Improving a nanobody against a Rhodococcus 2Fe-2S protein

The target was a 2Fe-2S iron-sulfur cluster-binding protein from Rhodococcus.

Target sequence: MTIINYMAQDGSNHSVRLSDGESLMRGALRAGVPGMVAECGGDLTCGTCHVYISEDWLDRAGTRTGDEEELLDLMEDVRNVSRLACQITVRDDMEGLTVVVANNE

Starting nanobody (VHH), numbered sequentially along the chain: QVQLQESGGGLVQAGGSLRLSCAASGRTFSIITMGWFRQAPGTEREFVAAILKSVGVTYYADSVKGRFTISIDKAKNTVYLQMNSLKPEDTAVYYCAALEEGNHGPDYDYWGQGTQVTVSS

Structure prediction before any mutation:
Amino acid sequence: MTIINYMAQDGSNHSVRLSDGESLMRGALRAGVPGMVAECGGDLTCGTCHVYISEDWLDRAGTRTGDEEELLDLMEDVRNVSRLACQITVRDDMEGLTVVVANNE
Amino acid sequence: QVQLQESGGGLVQAGGSLRLSCAASGRTFSIITMGWFRQAPGTEREFVAAILKSVGVTYYADSVKGRFTISIDKAKNTVYLQMNSLKPEDTAVYYCAALEEGNHGPDYDYWGQGTQVTVSS
């Protein structure tokens, strides 16, 4: 069980306990985090689970997959810290990771 | 530890403008987001705007979108709130806040003392 923090666009911060094997997208959906639209449910056919990772976590949060990179290349407002939350599976060493939910609506 | 100091509040007529500043000092390298909240008497504190320090992505409450602009000077660790087209309902104490990376509760981790903004009709 690992605590992940989501900052939503309305300024709210949501601390969610995630189980092993759960994606950051699933945790946010289960907790009702505003802005986690996740239209395709993680199939990499939409970009509505877009988040920004803090710079301190860039190296530790894993790298974009090839398919993730291709989808991100088609999106707007993408930054070097952008990830798709459906592609980040929680690990025990992610305790306290904070992600900022992008404009997914 | 981080200290936040607001400045720039005051009295302004409706339709006018003000610019708030918030200087962060101390152990600021761990801050990921800085922003502004406000609270009028008899109401709950409400979100106004925030900026993601690393890449400058901005967020705004619907009530201020298009009228307020948040920006940051990373070299000075100072965030600004440019408030244009001010309305009497913008009257409140404005608080600067900072969110630090790591374990924390549902609120922002550091808060300033607040600066009063009063918009007269």

All structures and effects on binding described here were computed, and none was measured.

The first variant carried S54G in CDR2, where the nanobody's serine rested against target E55. Computed binding went down, and the starting design remained the running best. The complex could not be modelled reliably, so any explanation is tentative, but glycine may have given up the contact and loosened the loop.

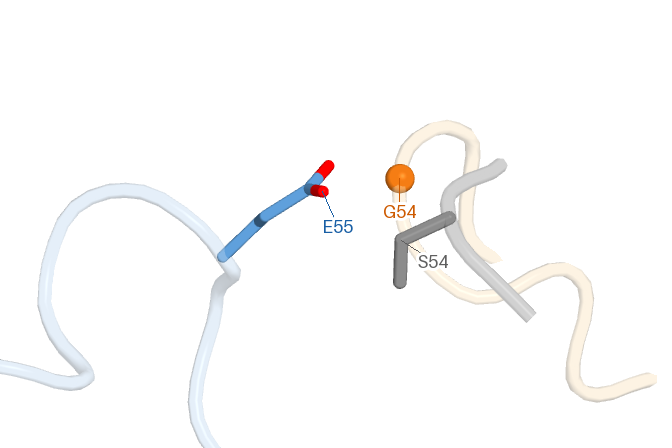
S54G beside target E55, with the old side chain in gray, the new one in orange and target residues in blue. These views use one predicted model apiece and draw its polar contacts as dashes; the text follows the consensus of the predictions, so the two can differ.

S54A changed the same serine next to target E55, removing only its hydroxyl. It was predicted to be strongly deleterious and was dropped. Again no dependable binding geometry emerged. Since alanine does not add flexibility as glycine does, the two results suggested that the small polar group itself mattered.

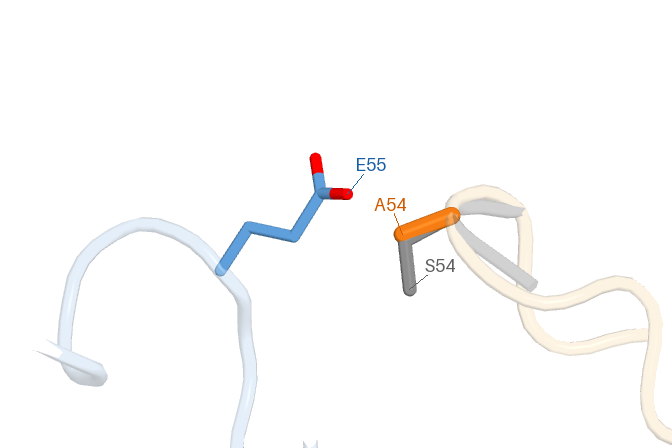
S54A near target E55, with the variant laid onto the earlier design's pose.

E101K+G105N altered CDR3. Nanobody E101 hydrogen-bonded to target S54 and W57 while lying near the negatively charged D56, and the backbone of G105 bonded to target N13. Computed binding fell sharply, and the pair was discarded. Lysine might have seemed a better neighbour for an aspartate, but it could not accept hydrogen bonds as glutamate did. With two replacements and an uncertain structure, the cause stayed open.

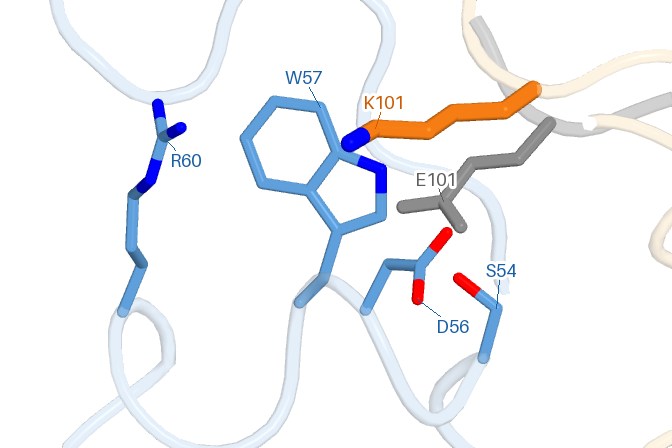
E101K with target S54, D56, W57 and R60.

Y108W replaced a CDR3 tyrosine that only grazed target M7 and G11. It was expected to enhance affinity greatly, and it became the running best. The tryptophan packed against M7 and hydrogen-bonded to the backbone of G11. Its larger ring probably reached a surface that tyrosine could not cover, offering methionine an aromatic face and the backbone an NH donor. Elsewhere, nanobody Y59 gained contact with target N103, while nanobody E101 bonded to the backbone of target T98 and moved away from the charge of D56.

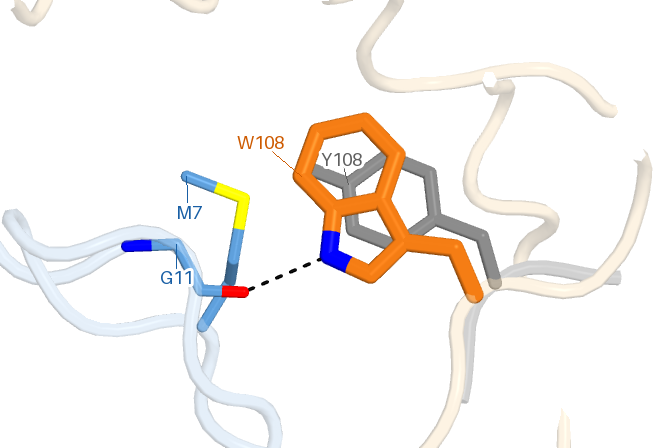
Y108W with target M7 and G11.

On that background came L52Y+N103G. In CDR2, L52 lay against target Y52, and in CDR3, N103 made only glancing contact with target N5 and G96. The pair was predicted to be deleterious and was not kept. The new tyrosine touched target Y52 and V100 and bonded to the backbone of I53 and S54, while the glycine backbone bonded to target N5. These gains did not explain the decline, although nanobody Y59 did lose its contact with target N103.

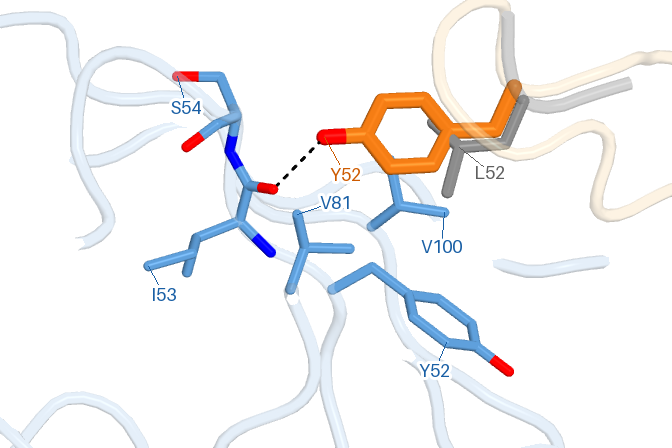
Nanobody L52Y with target Y52, I53, S54, V81 and V100.

E101Y exchanged the glutamate that now hydrogen-bonded to target S54 and the backbone of T98. Computed binding went down steeply, so the glutamate stayed. Tyrosine lay against target S54, D56 and W57 and bonded to D56, but the earlier hydrogen bonds disappeared, as did the contact of nanobody Y59 with target N103. The bulky ring may have displaced the loop from a better position along T98.

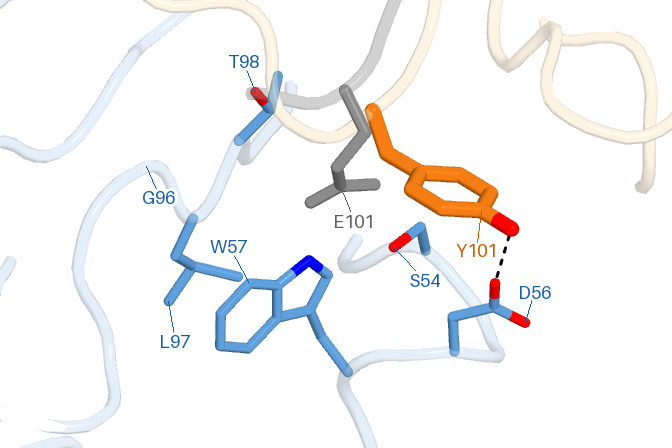
E101Y with target S54, D56, W57 and T98.

L52W+W108T changed the leucine on target Y52 together with the tryptophan on target M7 and G11. This variant was expected to reduce affinity severely and was set aside. It gave no trustworthy structure. Threonine was probably too short to do the tryptophan's job, and a large ring at nanobody position 52 may have added crowding, but the effects could not be separated.

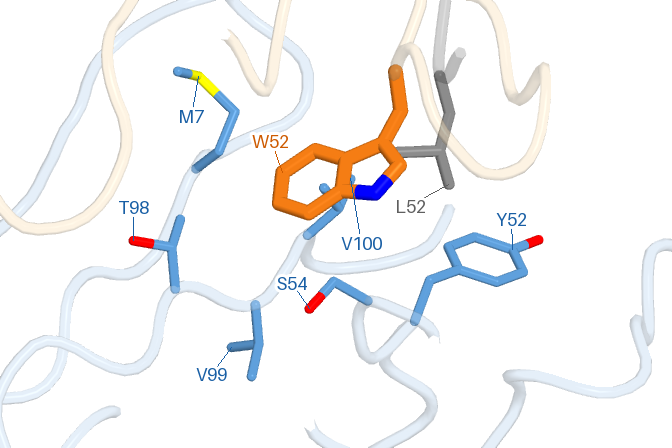
Nanobody L52W with target M7, Y52, S54, T98 and V100.

In A50G+S54D, both in CDR2, the alanine had no lasting contact with the target and the serine was the one beside target E55. The combination was predicted to be highly deleterious, leaving the running best unchanged. G50 also made no stable contact, while D54 put a negative charge near E55. Nanobody V55 lost target R79, and Y59 lost both target N103 and its bond to the V101 backbone. Charge repulsion plausibly shifted CDR2, though added flexibility from glycine could have contributed.

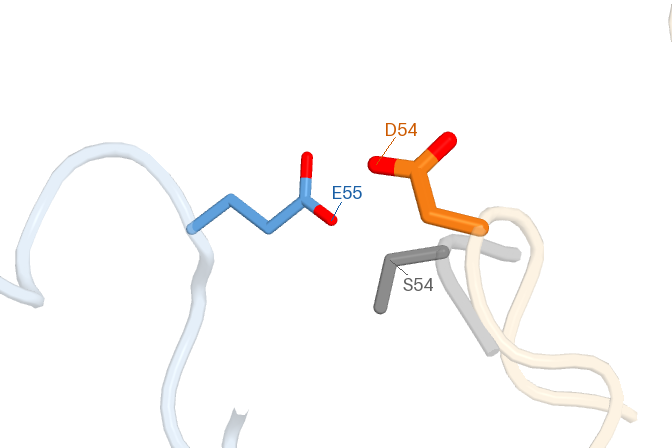
Nanobody S54D with target E55.

N103D changed the CDR3 asparagine that brushed target N5 and G96. It was predicted to be neutral and was not carried forward. The aspartate found no steady partner, suggesting that this side chain contributed little in the loop's arrangement at that stage.

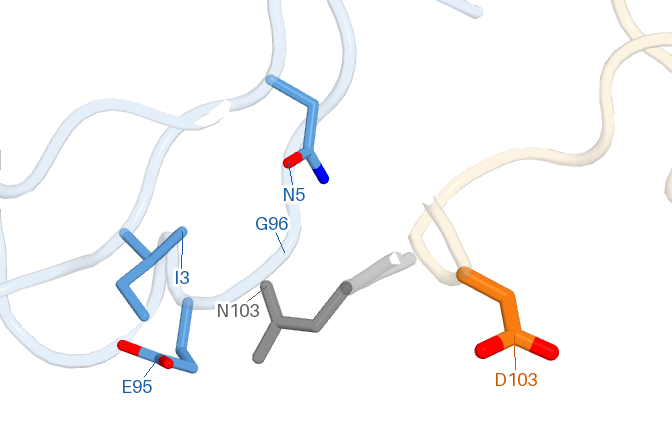
Nanobody N103D with target I3, N5, E95 and G96.

V57I+G102Y involved two loops. In CDR2, V57 sat against target Y52 and R79, and in CDR3, G102 used its backbone to bond to target N5 and G96. Computed binding went up, and both replacements joined Y108W in the running best. Isoleucine kept the valine's contacts and also reached target D77. Tyrosine hydrogen-bonded to target W57 and covered G96 and L97. Its neighbours adjusted: L99 packed against target T98, the E100 backbone bonded to T98, and E101 gained packing on target S54 while losing a bond to the T98 backbone. Both larger side chains probably filled unused space, but this variant alone could not divide the credit.

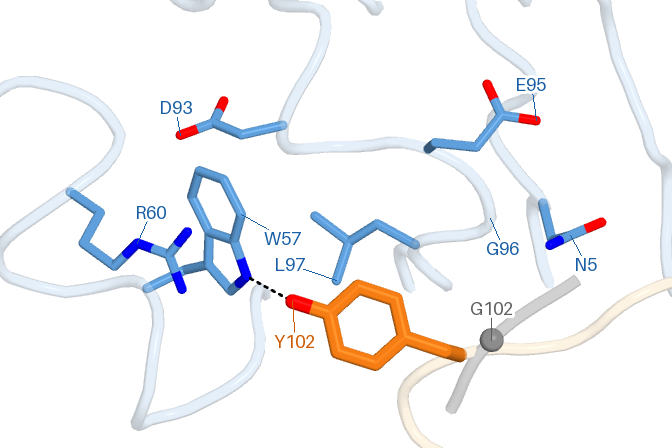
G102Y with target N5, W57, G96 and L97.

Next, L52Y+Y102E replaced the leucine against target Y52 and the new tyrosine on target W57, G96 and L97. A large drop in computed binding followed, and neither was kept. Nanobody Y52 added target V100 and a bond to the I53 backbone, but E102 retained only G96. Nanobody S54, I57 and L99 also lost their respective contacts with target E55, D77 and T98. Losing the ring and placing an acid near target E95 were both plausible costs, and L52Y may have added its own.

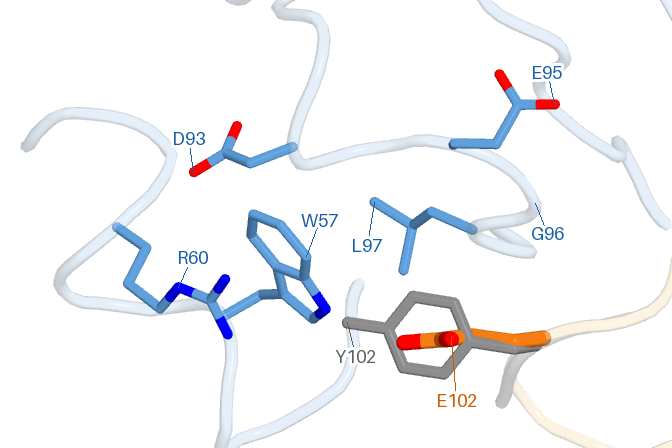
Y102E with target W57, R60, D93, E95, G96 and L97.

E100D+Y102G shortened the glutamate whose backbone bonded to target T98 and removed the ring that met target W57, G96 and L97. The pair was expected to reduce affinity and was rejected. D100 hardly reached T98, and G102 made only backbone bonds, to G96 and T98. Nanobody L99 lost its packing on T98, as did E101 on target S54 and D56. The new backbone bonds apparently did not make up for the lost contacts.

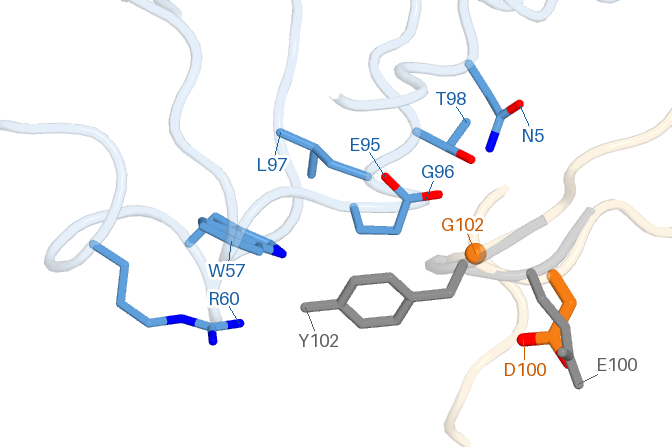
E100D+Y102G with target W57, G96, L97 and T98.

Y102H+N103D changed the same tyrosine and its neighbour, which by now lay against target N5 and hydrogen-bonded to N5, N13 and G96. Computed binding went down, and the running best stood. Histidine packed against target W57, G96 and L97 without the bond to W57, while aspartate bonded to N5 and G96 but lost N13. Either loss could have mattered. The earlier neutral result for N103D was a weak guide, because the asparagine had since gained partners.

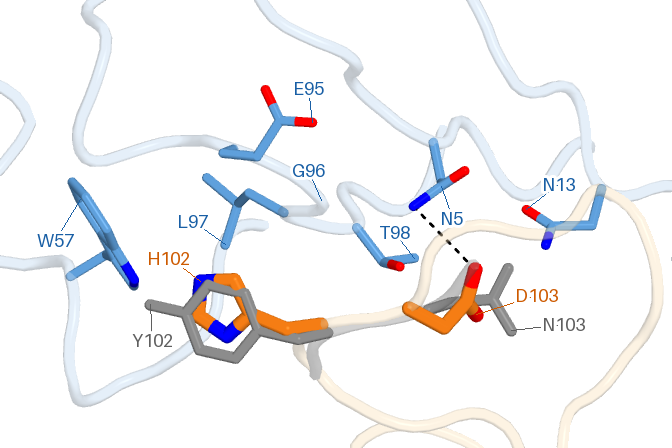
Y102H+N103D with target N5, N13, W57, G96 and L97.

G105S added a small side chain to a CDR3 position that skimmed target N5, N13 and S15. Computed binding was essentially unchanged, and glycine was retained. Serine made only faint contact with N13 and S15, as would fit a position on the rim of the interface.

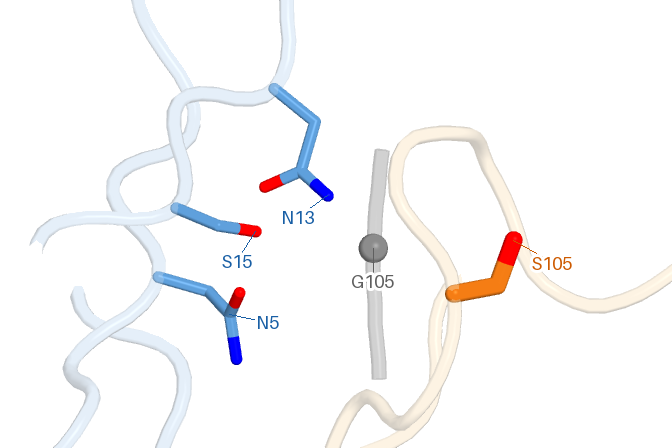
G105S with target N5, N13 and S15.

G105R put a long, charged side chain at the same lightly contacting position. This replacement was predicted to be neutral and was not adopted. Its hydrogen bond to target N13 came from the backbone, so the side chain probably remained in solvent.

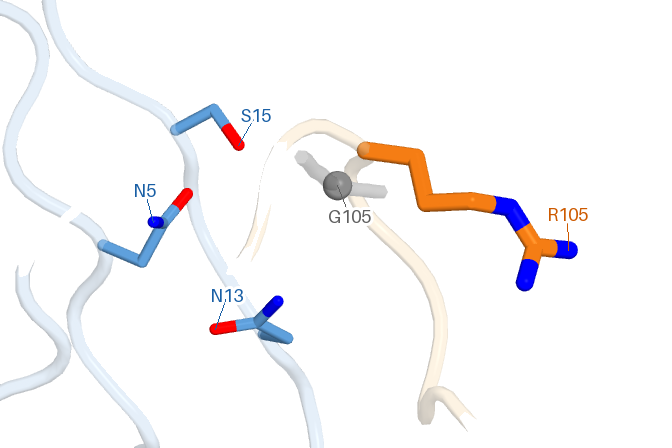
G105R with target N5, N13 and S15.

I32L+T33V altered CDR1, where I32 touched target T98 and T33 touched target M7. The pair was predicted to be beneficial and became part of the running best. Leucine kept T98 and also reached target S54 and V100, while valine stayed on M7. Leucine's different branching may have fitted the surface better, and trading threonine's hydroxyl for a methyl plausibly suited the nonpolar methionine. Neither replacement was tested alone.

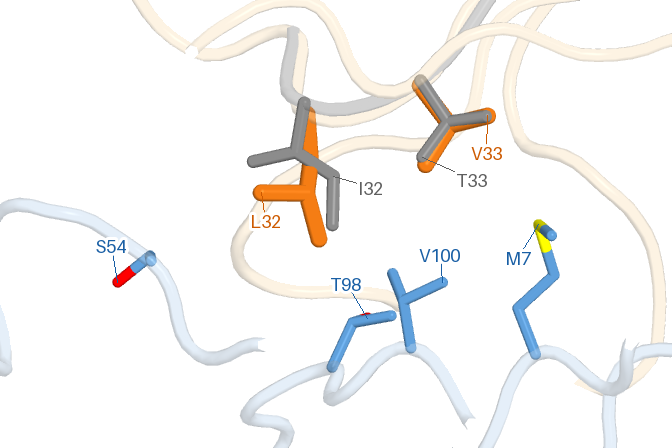
I32L+T33V with target M7, S54, T98 and V100.

Y102G, now by itself, removed the tyrosine that bonded to target W57 and covered G96 and L97. It was expected to reduce affinity, so tyrosine stayed. Glycine made a backbone bond to target T98, and nanobody E101 gained contacts there but lost its packing on target S54. Nanobody L99 and E100 also lost their hold on T98. This isolated a contribution from the tyrosine, probably through both its own contacts and its positioning of the loop.

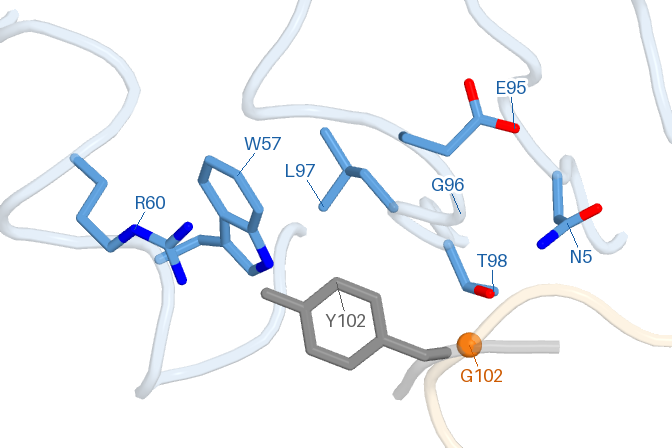
Y102G with target W57, G96, L97 and T98.

V33Q+L52N put polar amides where the nanobody's valine met target M7 and its leucine met target Y52. Computed binding went far down, and the variant was discarded. No reliable complex was available to inspect, but amides are costly to bury without hydrogen-bond partners and were probably poor matches for these largely nonpolar spots.

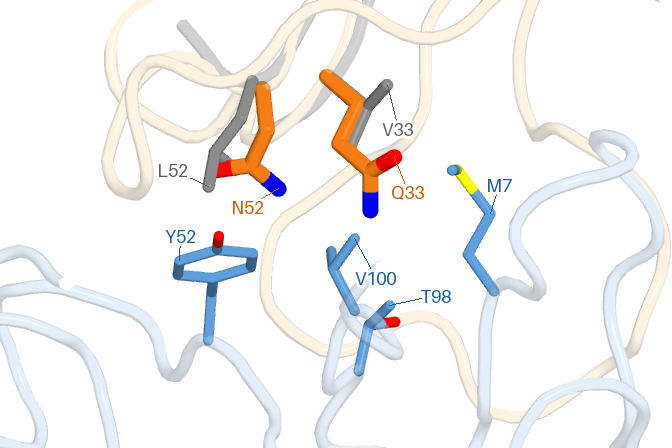
V33Q+L52N with target M7, Y52, T98 and V100, the variant laid onto the earlier design's pose.

The best design overall was I32L+T33V+V57I+G102Y+Y108W. Its computed binding was far above that of the starting nanobody, and its interface was modelled with confidence.

Final sequence: QVQLQESGGGLVQAGGSLRLSCAASGRTFSILVMGWFRQAPGTEREFVAAILKSVGITYYADSVKGRFTISIDKAKNTVYLQMNSLKPEDTAVYYCAALEEYNHGPDWDYWGQGTQVTVSS

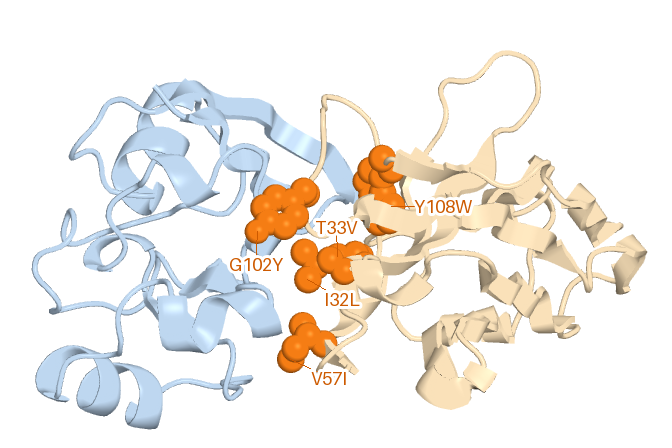
The whole final complex, with the target in pale blue, the nanobody in pale orange and side chains that differ from the start as orange spheres.

The predictions favored nonpolar coverage of the target's strand residues M7, Y52, T98 and V100, supplied by nanobody L32, V33, L52, I57, Y59, L99 and W108. Around these, nanobody F47 met target D10 and G11, and V55 met target R79 and V81. The clearest gains came from aromatic side chains that both packed and hydrogen-bonded where there had been little side-chain contact: W108 at target M7 and G11, and Y102 at target W57, G96 and L97. The favored design also kept a small, neutral serine at nanobody position 54, glutamate at 101 and asparagine at 103, with the CDR3 backbone bonded to target N5, G96 and T98.

The predictions argued against glycine, alanine or an acid at nanobody position 54, tyrosine or lysine at 101, and giving up Y102 or W108. They also disfavored large rings at 52 and amides at 33 and 52, although several of these warnings rested only on paired replacements. Nanobody position 105 tolerated serine or arginine without any predicted gain.